# Varying a minibinder against a nuclear transport factor 2 family protein

A tyrosine projects from a helix at the binding site of this target, a bacterial nuclear transport factor 2 family protein. Small and charged side chains surround it, and a nearby strand carries acidic residues.

Target sequence: MKSELRAEVYKVYQSYLDAFNREDLDGINACIEFPLTHIGNGNITVLDKFPLSPTEMKKAKGWHRSDSFEIDIVAMTETKAHLLCRNVRRLREDGSLIEQASVFYAFKKTADGWKMFAISDVVNPAD

Starting minibinder, 86 residues: NNYEIISELNVLRDIADYQTDEERQEFLELIRKTRKLVRASKYRDSPVNKRLLKTLDQLEKGEKTPEEIDKDLRKISRELKEEANQ

This is the structural model for those sequences.
Amino acid sequence: MKSELRAEVYKVYQSYLDAFNREDLDGINACIEFPLTHIGNGNITVLDKFPLSPTEMKKAKGWHRSDSFEIDIVAMTETKAHLLCRNVRRLREDGSLIEQASVFYAFKKTADGWKMFAISDVVNPAD
Amino acid sequence: NNYEIISELNVLRDIADYQTDEERQEFLELIRKTRKLVRASKYRDSPVNKRLLKTLDQLEKGEKTPEEIDKDLRKISRELKEEANQ
């Protein structure tokens, strides 16, 4: 279970981040086992598509890039992993802050590798 | 690339609190793998990668506590991310 399994999960998460930053929705979806469960502010939504693509975030919020986040696997077995991405700053093109978020991800191991299947976020808008 | 190195640093932080000889050997093997990745990188001569090589030597010699390893590798990971974005 060891370091190899942890490395696989971190690589999938890094691939997801790279795809998000390139606005590559196909690359994002390749990291996900649908249906995807999203847990928001008291709501649970089961989705057949990624809920807020980079294109949609750009249009809705002016998103340009994200930084300052730290990534940790916080629990893991050979078949399931929990990953926490903390303190994400979502920024506009001029560098102003849209919001900060911390995002929990559940991964499961599938025949095609590790995939996200649930996301829960906590979002603090900028004032 | 730097993101592959960062992924290995994340694993090193996760397993730094080893308890058995088998776990220690896994940690040492991962250090060797990470060193190979750094030396194969086109950025291998950058200040952050030179510092990483020194840090990996310290980890191999058992000179750092798990808490120190976590702190040092998070800092290096941030610098590698910045280098990759230049």

The binder meets the site with its first, second and fourth helices. All structures and binding effects described here are computed predictions rather than measurements.

## Round 1: Arg74Ser

Problem: What happens when Arg74, in the binder's fourth helix, becomes serine?

Solution: The variant scores below the starting design, which is retained. Arg74 forms salt bridges with the target's Glu70 and Asp72, though it lies near the target's positive Arg86. A short, neutral serine probably cannot replace those bridges, but the variant cannot be placed reliably.

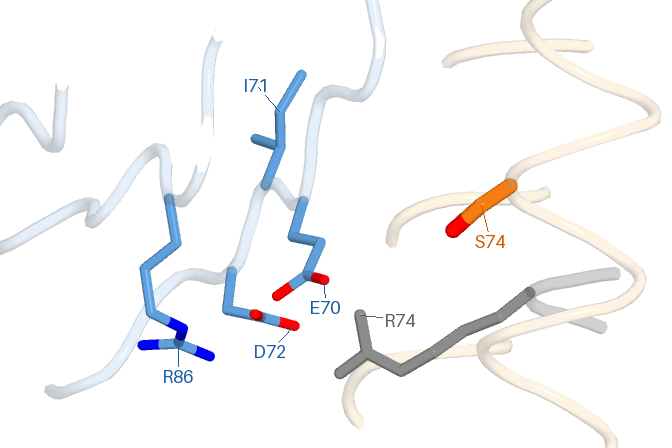
Arg74Ser, with the old side chain gray, the new one orange, and target residues Glu70, Ile71, Asp72 and Arg86 blue. Dashes in these pictures mark polar contacts in a single prediction; a bond that most other predictions lack is treated as absent in the text.

## Round 2: Lys81Met

Problem: How does Lys81Met, further along that helix, fare?

Solution: Predicted affinity rises, and the change is kept. Lysine only grazes the target's Phe69, whereas methionine packs against it, plausibly because an uncharged, flexible chain suits an aromatic ring. Elsewhere, binder Tyr3, Ile6 and Ser7 gain packing on target Asp18, Gln14 and Tyr10 respectively, while binder Arg74 loses its bridge to target Glu70.

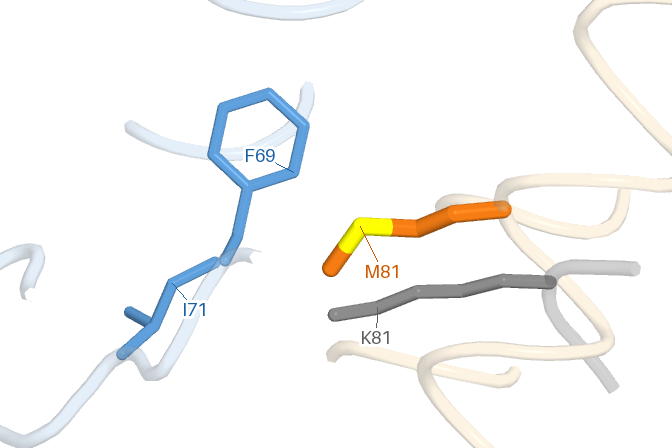
Lys81Met beside target Phe69 and Ile71.

## Round 3: Ser7Val

Problem: What does Ser7Val do in the binder's first helix?

Solution: This variant is predicted to bind far more tightly and becomes the best design so far. Serine rests against target Tyr10 and hydrogen-bonds to the backbone of target Lys11. Valine gives up that bond but nestles among the target's Ala7, Tyr10 and Lys11, suggesting that nonpolar packing is worth more here. Binder Ile6 eases off target Gln14.

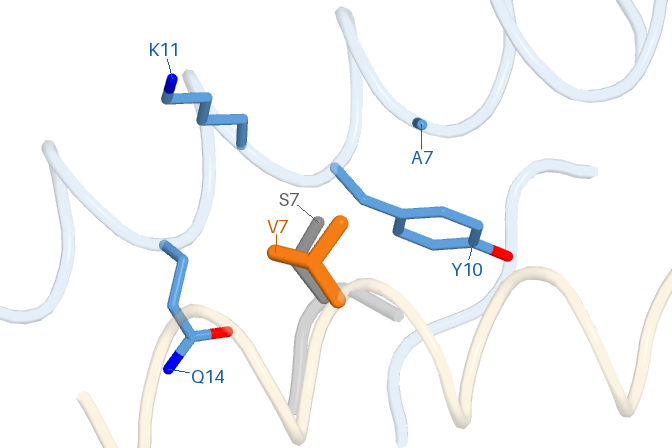
Ser7Val with target Ala7, Tyr10, Lys11 and Gln14.

## Round 4: Glu26Gln

Problem: With Val7 and Met81 in the binder, what follows from Glu26Gln in its second helix?

Solution: Predicted affinity falls, so glutamate stays. It touches and hydrogen-bonds to target Ser3, while glutamine makes no lasting contact. Their sizes are similar, so the charged carboxylate may be the better hydrogen-bond acceptor.

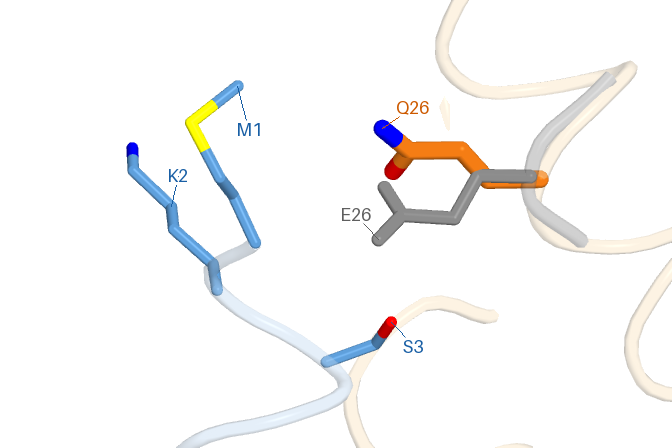
Glu26Gln near target Met1, Lys2 and Ser3.

## Round 5: Asp14Trp

Problem: What if the binder's first-helix Asp14 becomes tryptophan?

Solution: The variant scores far below the best design so far and is dropped. Aspartate lies against the target's Arg6 and Tyr10, forming a salt bridge with the former and a hydrogen bond with the latter. No dependable binding arrangement emerges for tryptophan, whose bulk and lack of charge probably disrupt this network.

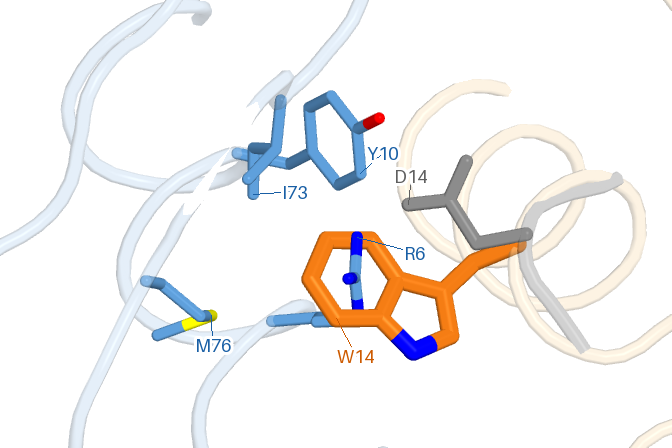
Asp14Trp laid onto the earlier design's pose, with target Arg6, Tyr10, Ile73 and Met76.

## Round 6: Arg13Leu

Problem: How does the neighbouring change Arg13Leu compare?

Solution: It is predicted to bind much more weakly, and arginine remains. Arginine reaches the target's strand, hydrogen-bonding to the Ile71 backbone and pairing with Asp72. Leucine can do neither and finds no steady partner. Binder Ile15 also leaves target Ser3, while binder Arg78 meets target Ser68.

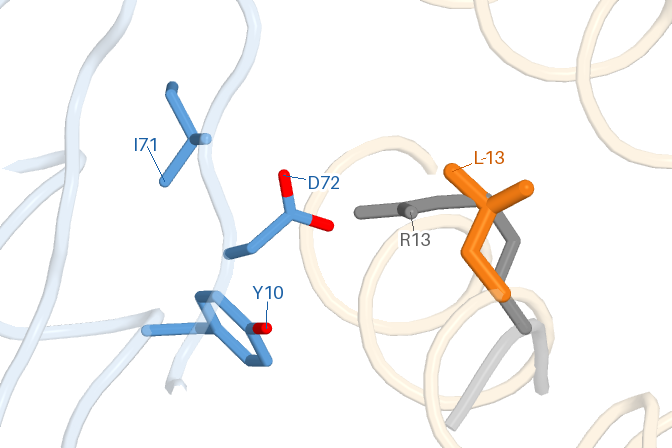
Arg13Leu with target Tyr10, Ile71 and Asp72.

## Round 7: Arg74Ala

Problem: Back in the fourth helix, what is the effect of Arg74Ala?

Solution: Predicted affinity falls sharply, and the change is discarded. Alanine loses the salt bridge to target Asp72 and holds no contact of its own. Binder Ile6 gains packing on target Gln14, and binder Arg78 on target Ser68 and Phe69, without making up the difference. As with serine, the missing positive charge is a likely cause.

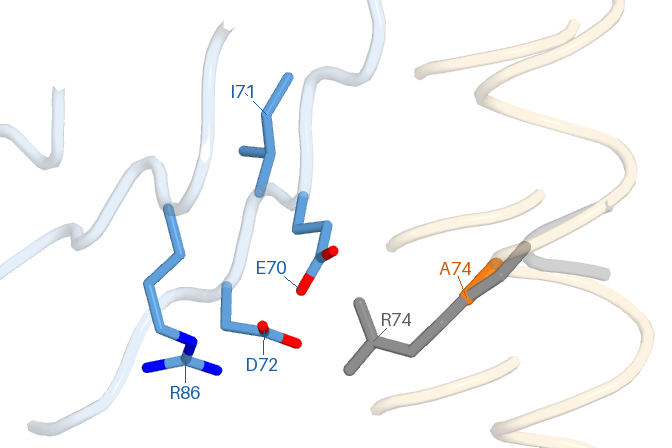
Arg74Ala facing target Glu70, Ile71, Asp72 and Arg86.

## Round 8: Asn85Ala

Problem: What comes of Asn85Ala, near the end of the binder?

Solution: The variant scores about level with the best design so far, which keeps asparagine. That residue only brushes the target's Asn21 and Ser66, and alanine still brushes Asn21, so there seems little to gain or lose.

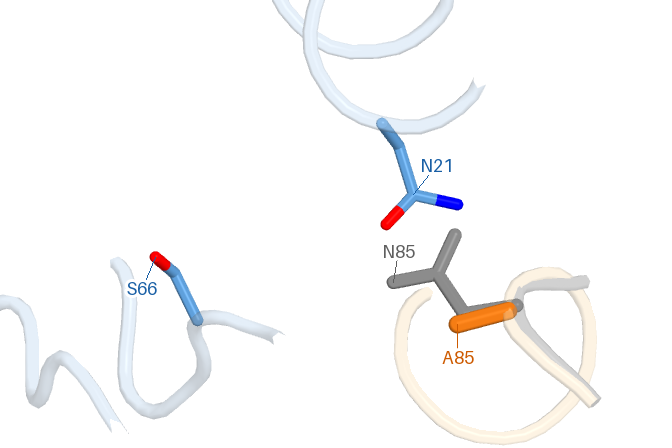
Asn85Ala near target Asn21 and Ser66.

## Round 9: Asn10Ile

Problem: How does the binder respond to Asn10Ile in its first helix?

Solution: It is predicted to bind far more weakly, so the change is set aside. Binder Asn10 lies against target Tyr10, and the isoleucine variant has no trustworthy placement. Branching close to the backbone may fit poorly here, or the polar amide may matter.

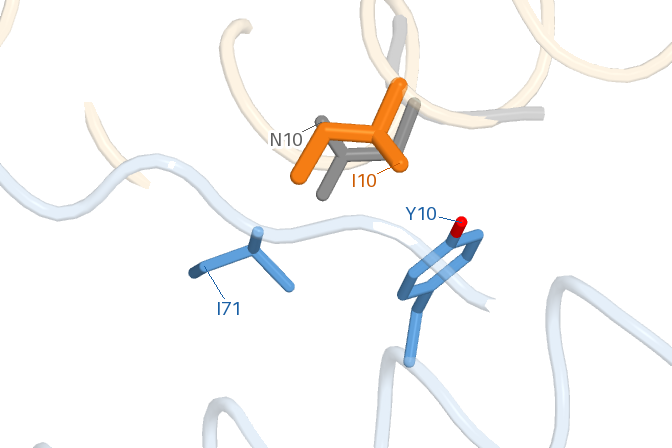
Asn10Ile beside target Tyr10 and Ile71.

## Round 10: Glu26Asn

Problem: What happens with Glu26Asn in the second helix?

Solution: Predicted affinity falls steeply, and glutamate is retained. The packing and hydrogen bond with target Ser3 disappear, and nothing steady replaces them. Asparagine is neutral like glutamine but also shorter, which may explain its larger penalty.

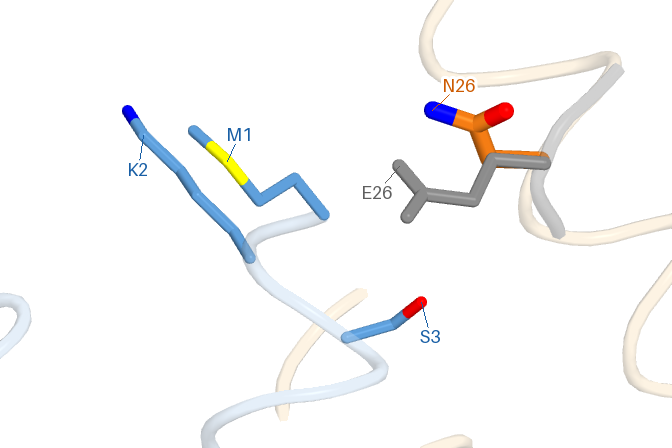
Glu26Asn with target Met1, Lys2 and Ser3.

## Round 11: Tyr3Arg

Problem: Where does Tyr3Arg, early in the first helix, rank?

Solution: Predicted affinity is essentially unchanged, and tyrosine stays. Tyrosine packs against the target's Gln14 and Asp18 and hydrogen-bonds to the latter. Arginine keeps the Gln14 contact and forms a salt bridge with Asp18, but approaches the target's positive Arg22. These effects may cancel, along with shifts at binder Ile15, Arg78 and Asn85.

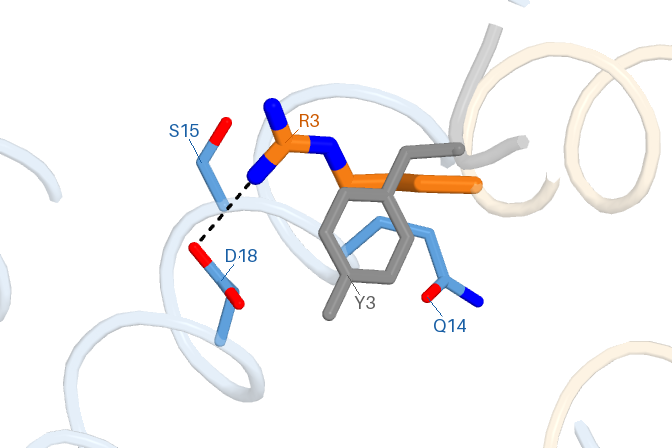
Tyr3Arg alongside target Gln14, Ser15 and Asp18.

## Round 12: Val7Met

Problem: What does the longer side chain of Val7Met do in the first helix?

Solution: The variant scores below the best design so far and is not kept. Methionine still touches target Tyr10 but trades the target's Ala7 and Lys11 for Gln14 and Ile71. Binder Arg74 and Arg78 gain bridges to target Glu70, yet binder Arg13 loses its bond to the target backbone, and binder Tyr3 and Val11 lose target Asp18 and Arg6 respectively. The extra length appears to shift the interface.

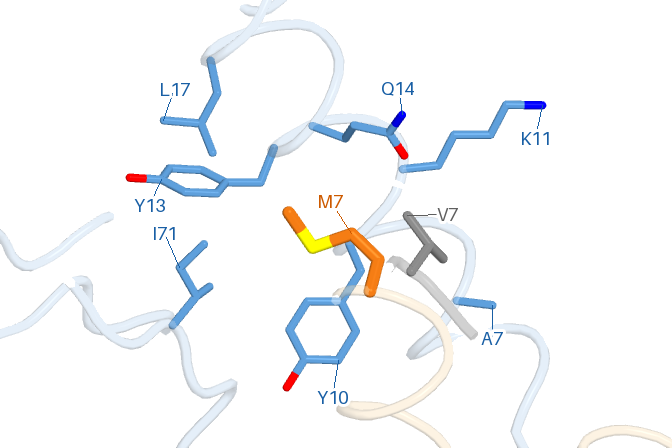
Val7Met among target residues including Ala7, Tyr10, Lys11, Gln14 and Ile71.

## Round 13: Arg13Ala

Problem: What results from Arg13Ala in the same helix?

Solution: Much weaker binding is predicted, so arginine stays. Alanine loses the links to the target's Ile71 backbone and Asp72. Binder Arg74 picks up a hydrogen bond to that backbone, apparently without compensating. Together with leucine, this points to a need for arginine's reach and charged tip.

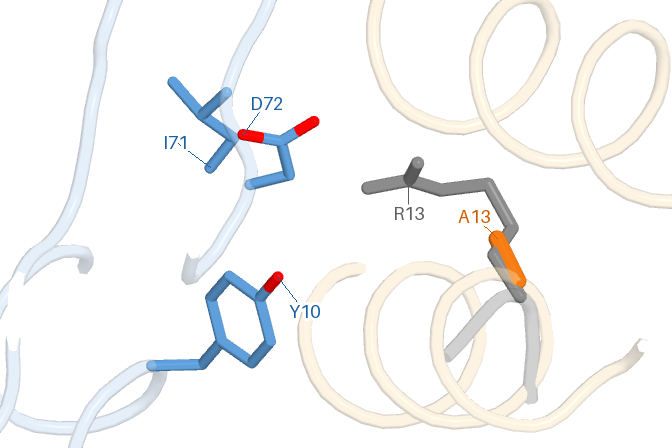
Arg13Ala near target Tyr10, Ile71 and Asp72.

## Round 14: Asn10Asp

Problem: How does Asn10Asp, which turns a first-helix amide into a carboxylate, fare?

Solution: It scores far below the best design so far and is dropped. Asparagine sits against target Tyr10, while the variant's position on the target is uncertain. Aspartate has nearly the same shape, so the added charge or lost hydrogen-bond donor may be responsible.

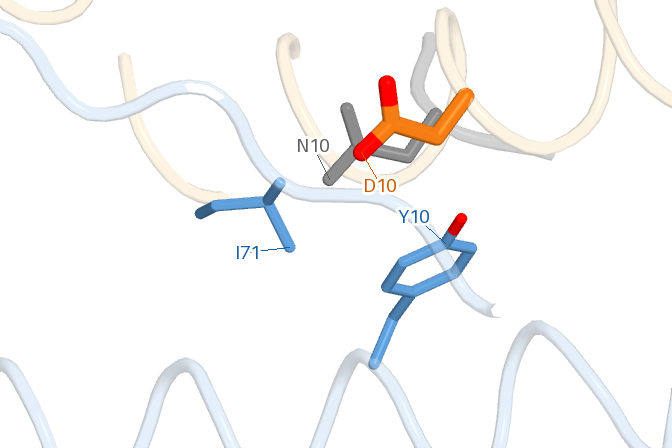
Asn10Asp with target Tyr10 and Ile71.

## Round 15: Ile6Ser

Problem: What is the effect of Ile6Ser in the first helix?

Solution: Predicted affinity falls, and isoleucine is kept. Both side chains merely skim target Gln14, so the contacts do not explain this result.

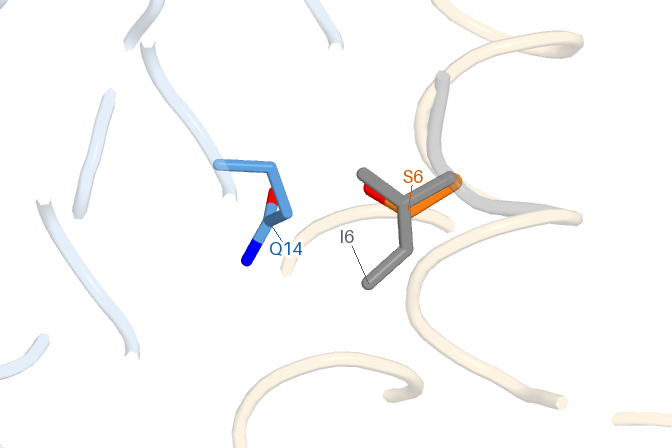
Ile6Ser next to target Gln14.

## Round 16: Val11Leu

Problem: What if the binder's first-helix Val11 becomes leucine?

Solution: The variant is predicted to bind much more weakly and is set aside. Valine fits against the target's Ser3, Arg6, Ala7 and Tyr10. Leucine keeps all but Ser3, and binder Ile15 and Glu26 also lose their packing on that serine. The larger side chain may wedge the binder away from this end of the target helix.

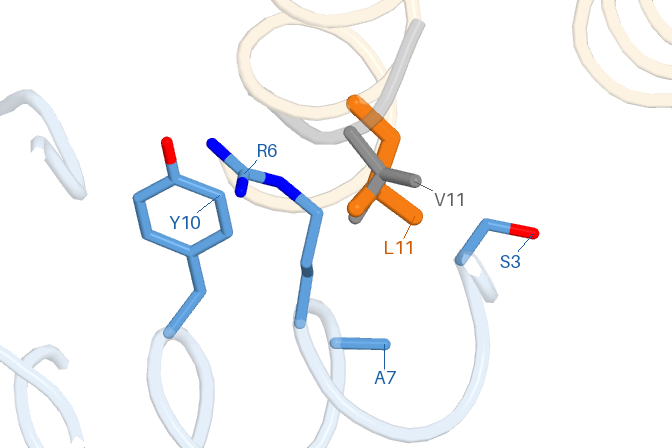
Val11Leu with target Ser3, Arg6, Ala7 and Tyr10.

## Round 17: Val7Asp

Problem: One helical turn away, how does Val7Asp compare?

Solution: Predicted affinity falls a long way, so valine remains. The variant yields no reliable model of the complex. Valine covers the target's Ala7, Tyr10 and Lys11, and burying a carboxylate there would probably be costly despite the nearby lysine.

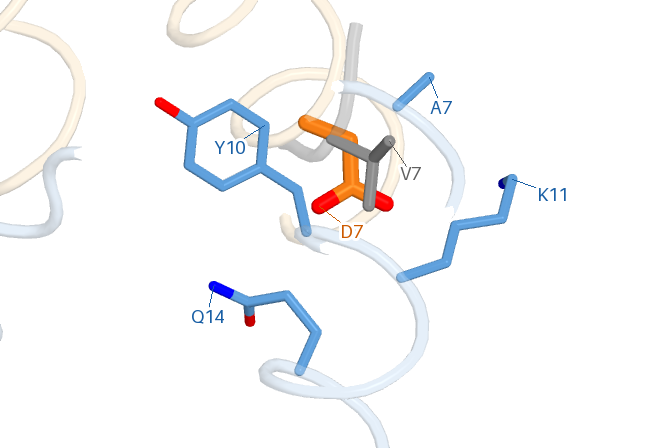
Val7Asp beside target Ala7, Tyr10, Lys11 and Gln14.

## Round 18: Asn10Val

Problem: What does Asn10Val do in the first helix?

Solution: It scores far below the best design so far, and asparagine stays. Whether valine preserves the contact with target Tyr10 is unclear, because the variant cannot be positioned with confidence. Isoleucine and aspartate fare similarly, suggesting a preference for a neutral, polar amide that packing alone does not explain.

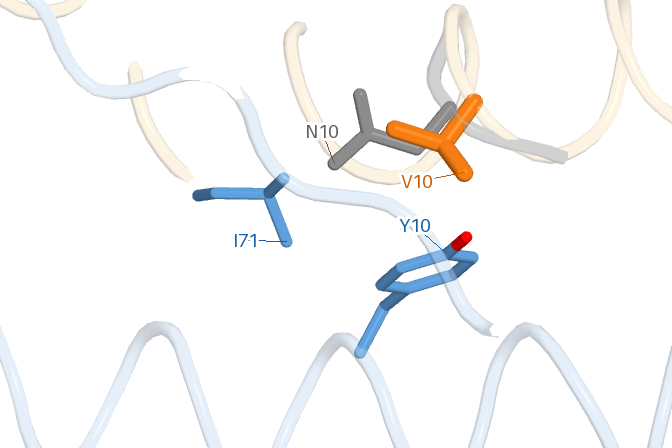
Asn10Val near target Tyr10 and Ile71.

## Round 19: Glu26Arg

Problem: What follows when Glu26Arg reverses a charge in the second helix?

Solution: The variant is predicted to bind far more weakly and is not adopted. Glutamate hydrogen-bonds to target Ser3, whereas no convincing arrangement is found with arginine. Like the glutamine and asparagine results, this fits a preference for negative charge near the start of the target's helix.

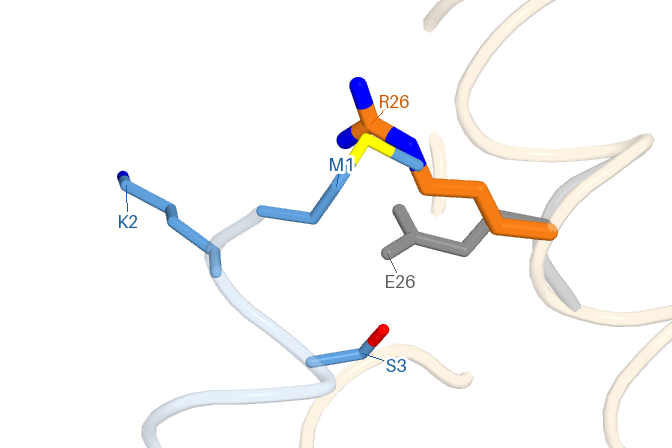
Glu26Arg laid onto the earlier design's pose, with target Met1, Lys2 and Ser3.

## The best design and what the target wants

The best design overall carries Ser7Val and Lys81Met. It scores far above the start, and its interface is predicted with confidence.

Final sequence: NNYEIIVELNVLRDIADYQTDEERQEFLELIRKTRKLVRASKYRDSPVNKRLLKTLDQLEKGEKTPEEIDKDLRKISRELMEEANQ

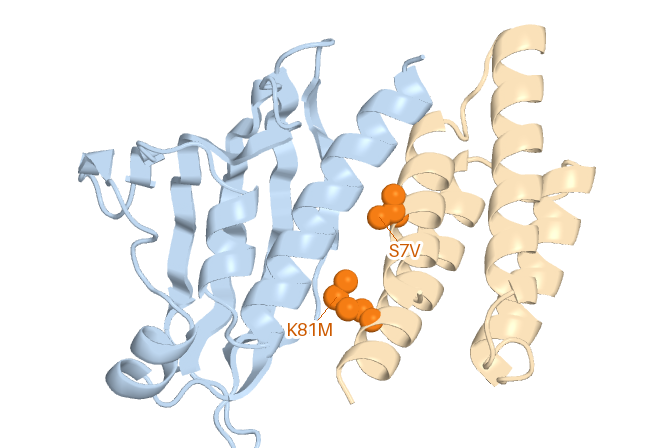
The final complex, with the target pale blue, the binder pale orange, and the Ser7Val and Lys81Met side chains as orange spheres.

The predictions favor a close fit between the binder's first helix and the surface around target Tyr10. On the binder, that means compact valines at positions 7 and 11, asparagine at 10, and aspartate at 14 to engage target Arg6 and Tyr10. They also favor binder arginines at 13 and 74 to pair with target Asp72, glutamate at 26 to reach target Ser3, and methionine at 81 against target Phe69. Isoleucine is preferred to serine at binder position 6, while position 3 accepts tyrosine or arginine and position 85 asparagine or alanine.

In the binder, the predictions argue against longer side chains at 7 and 11, polar ones at 7, tryptophan at 14, replacing the amide at 10, and removing the charge at 13, 26 or 74.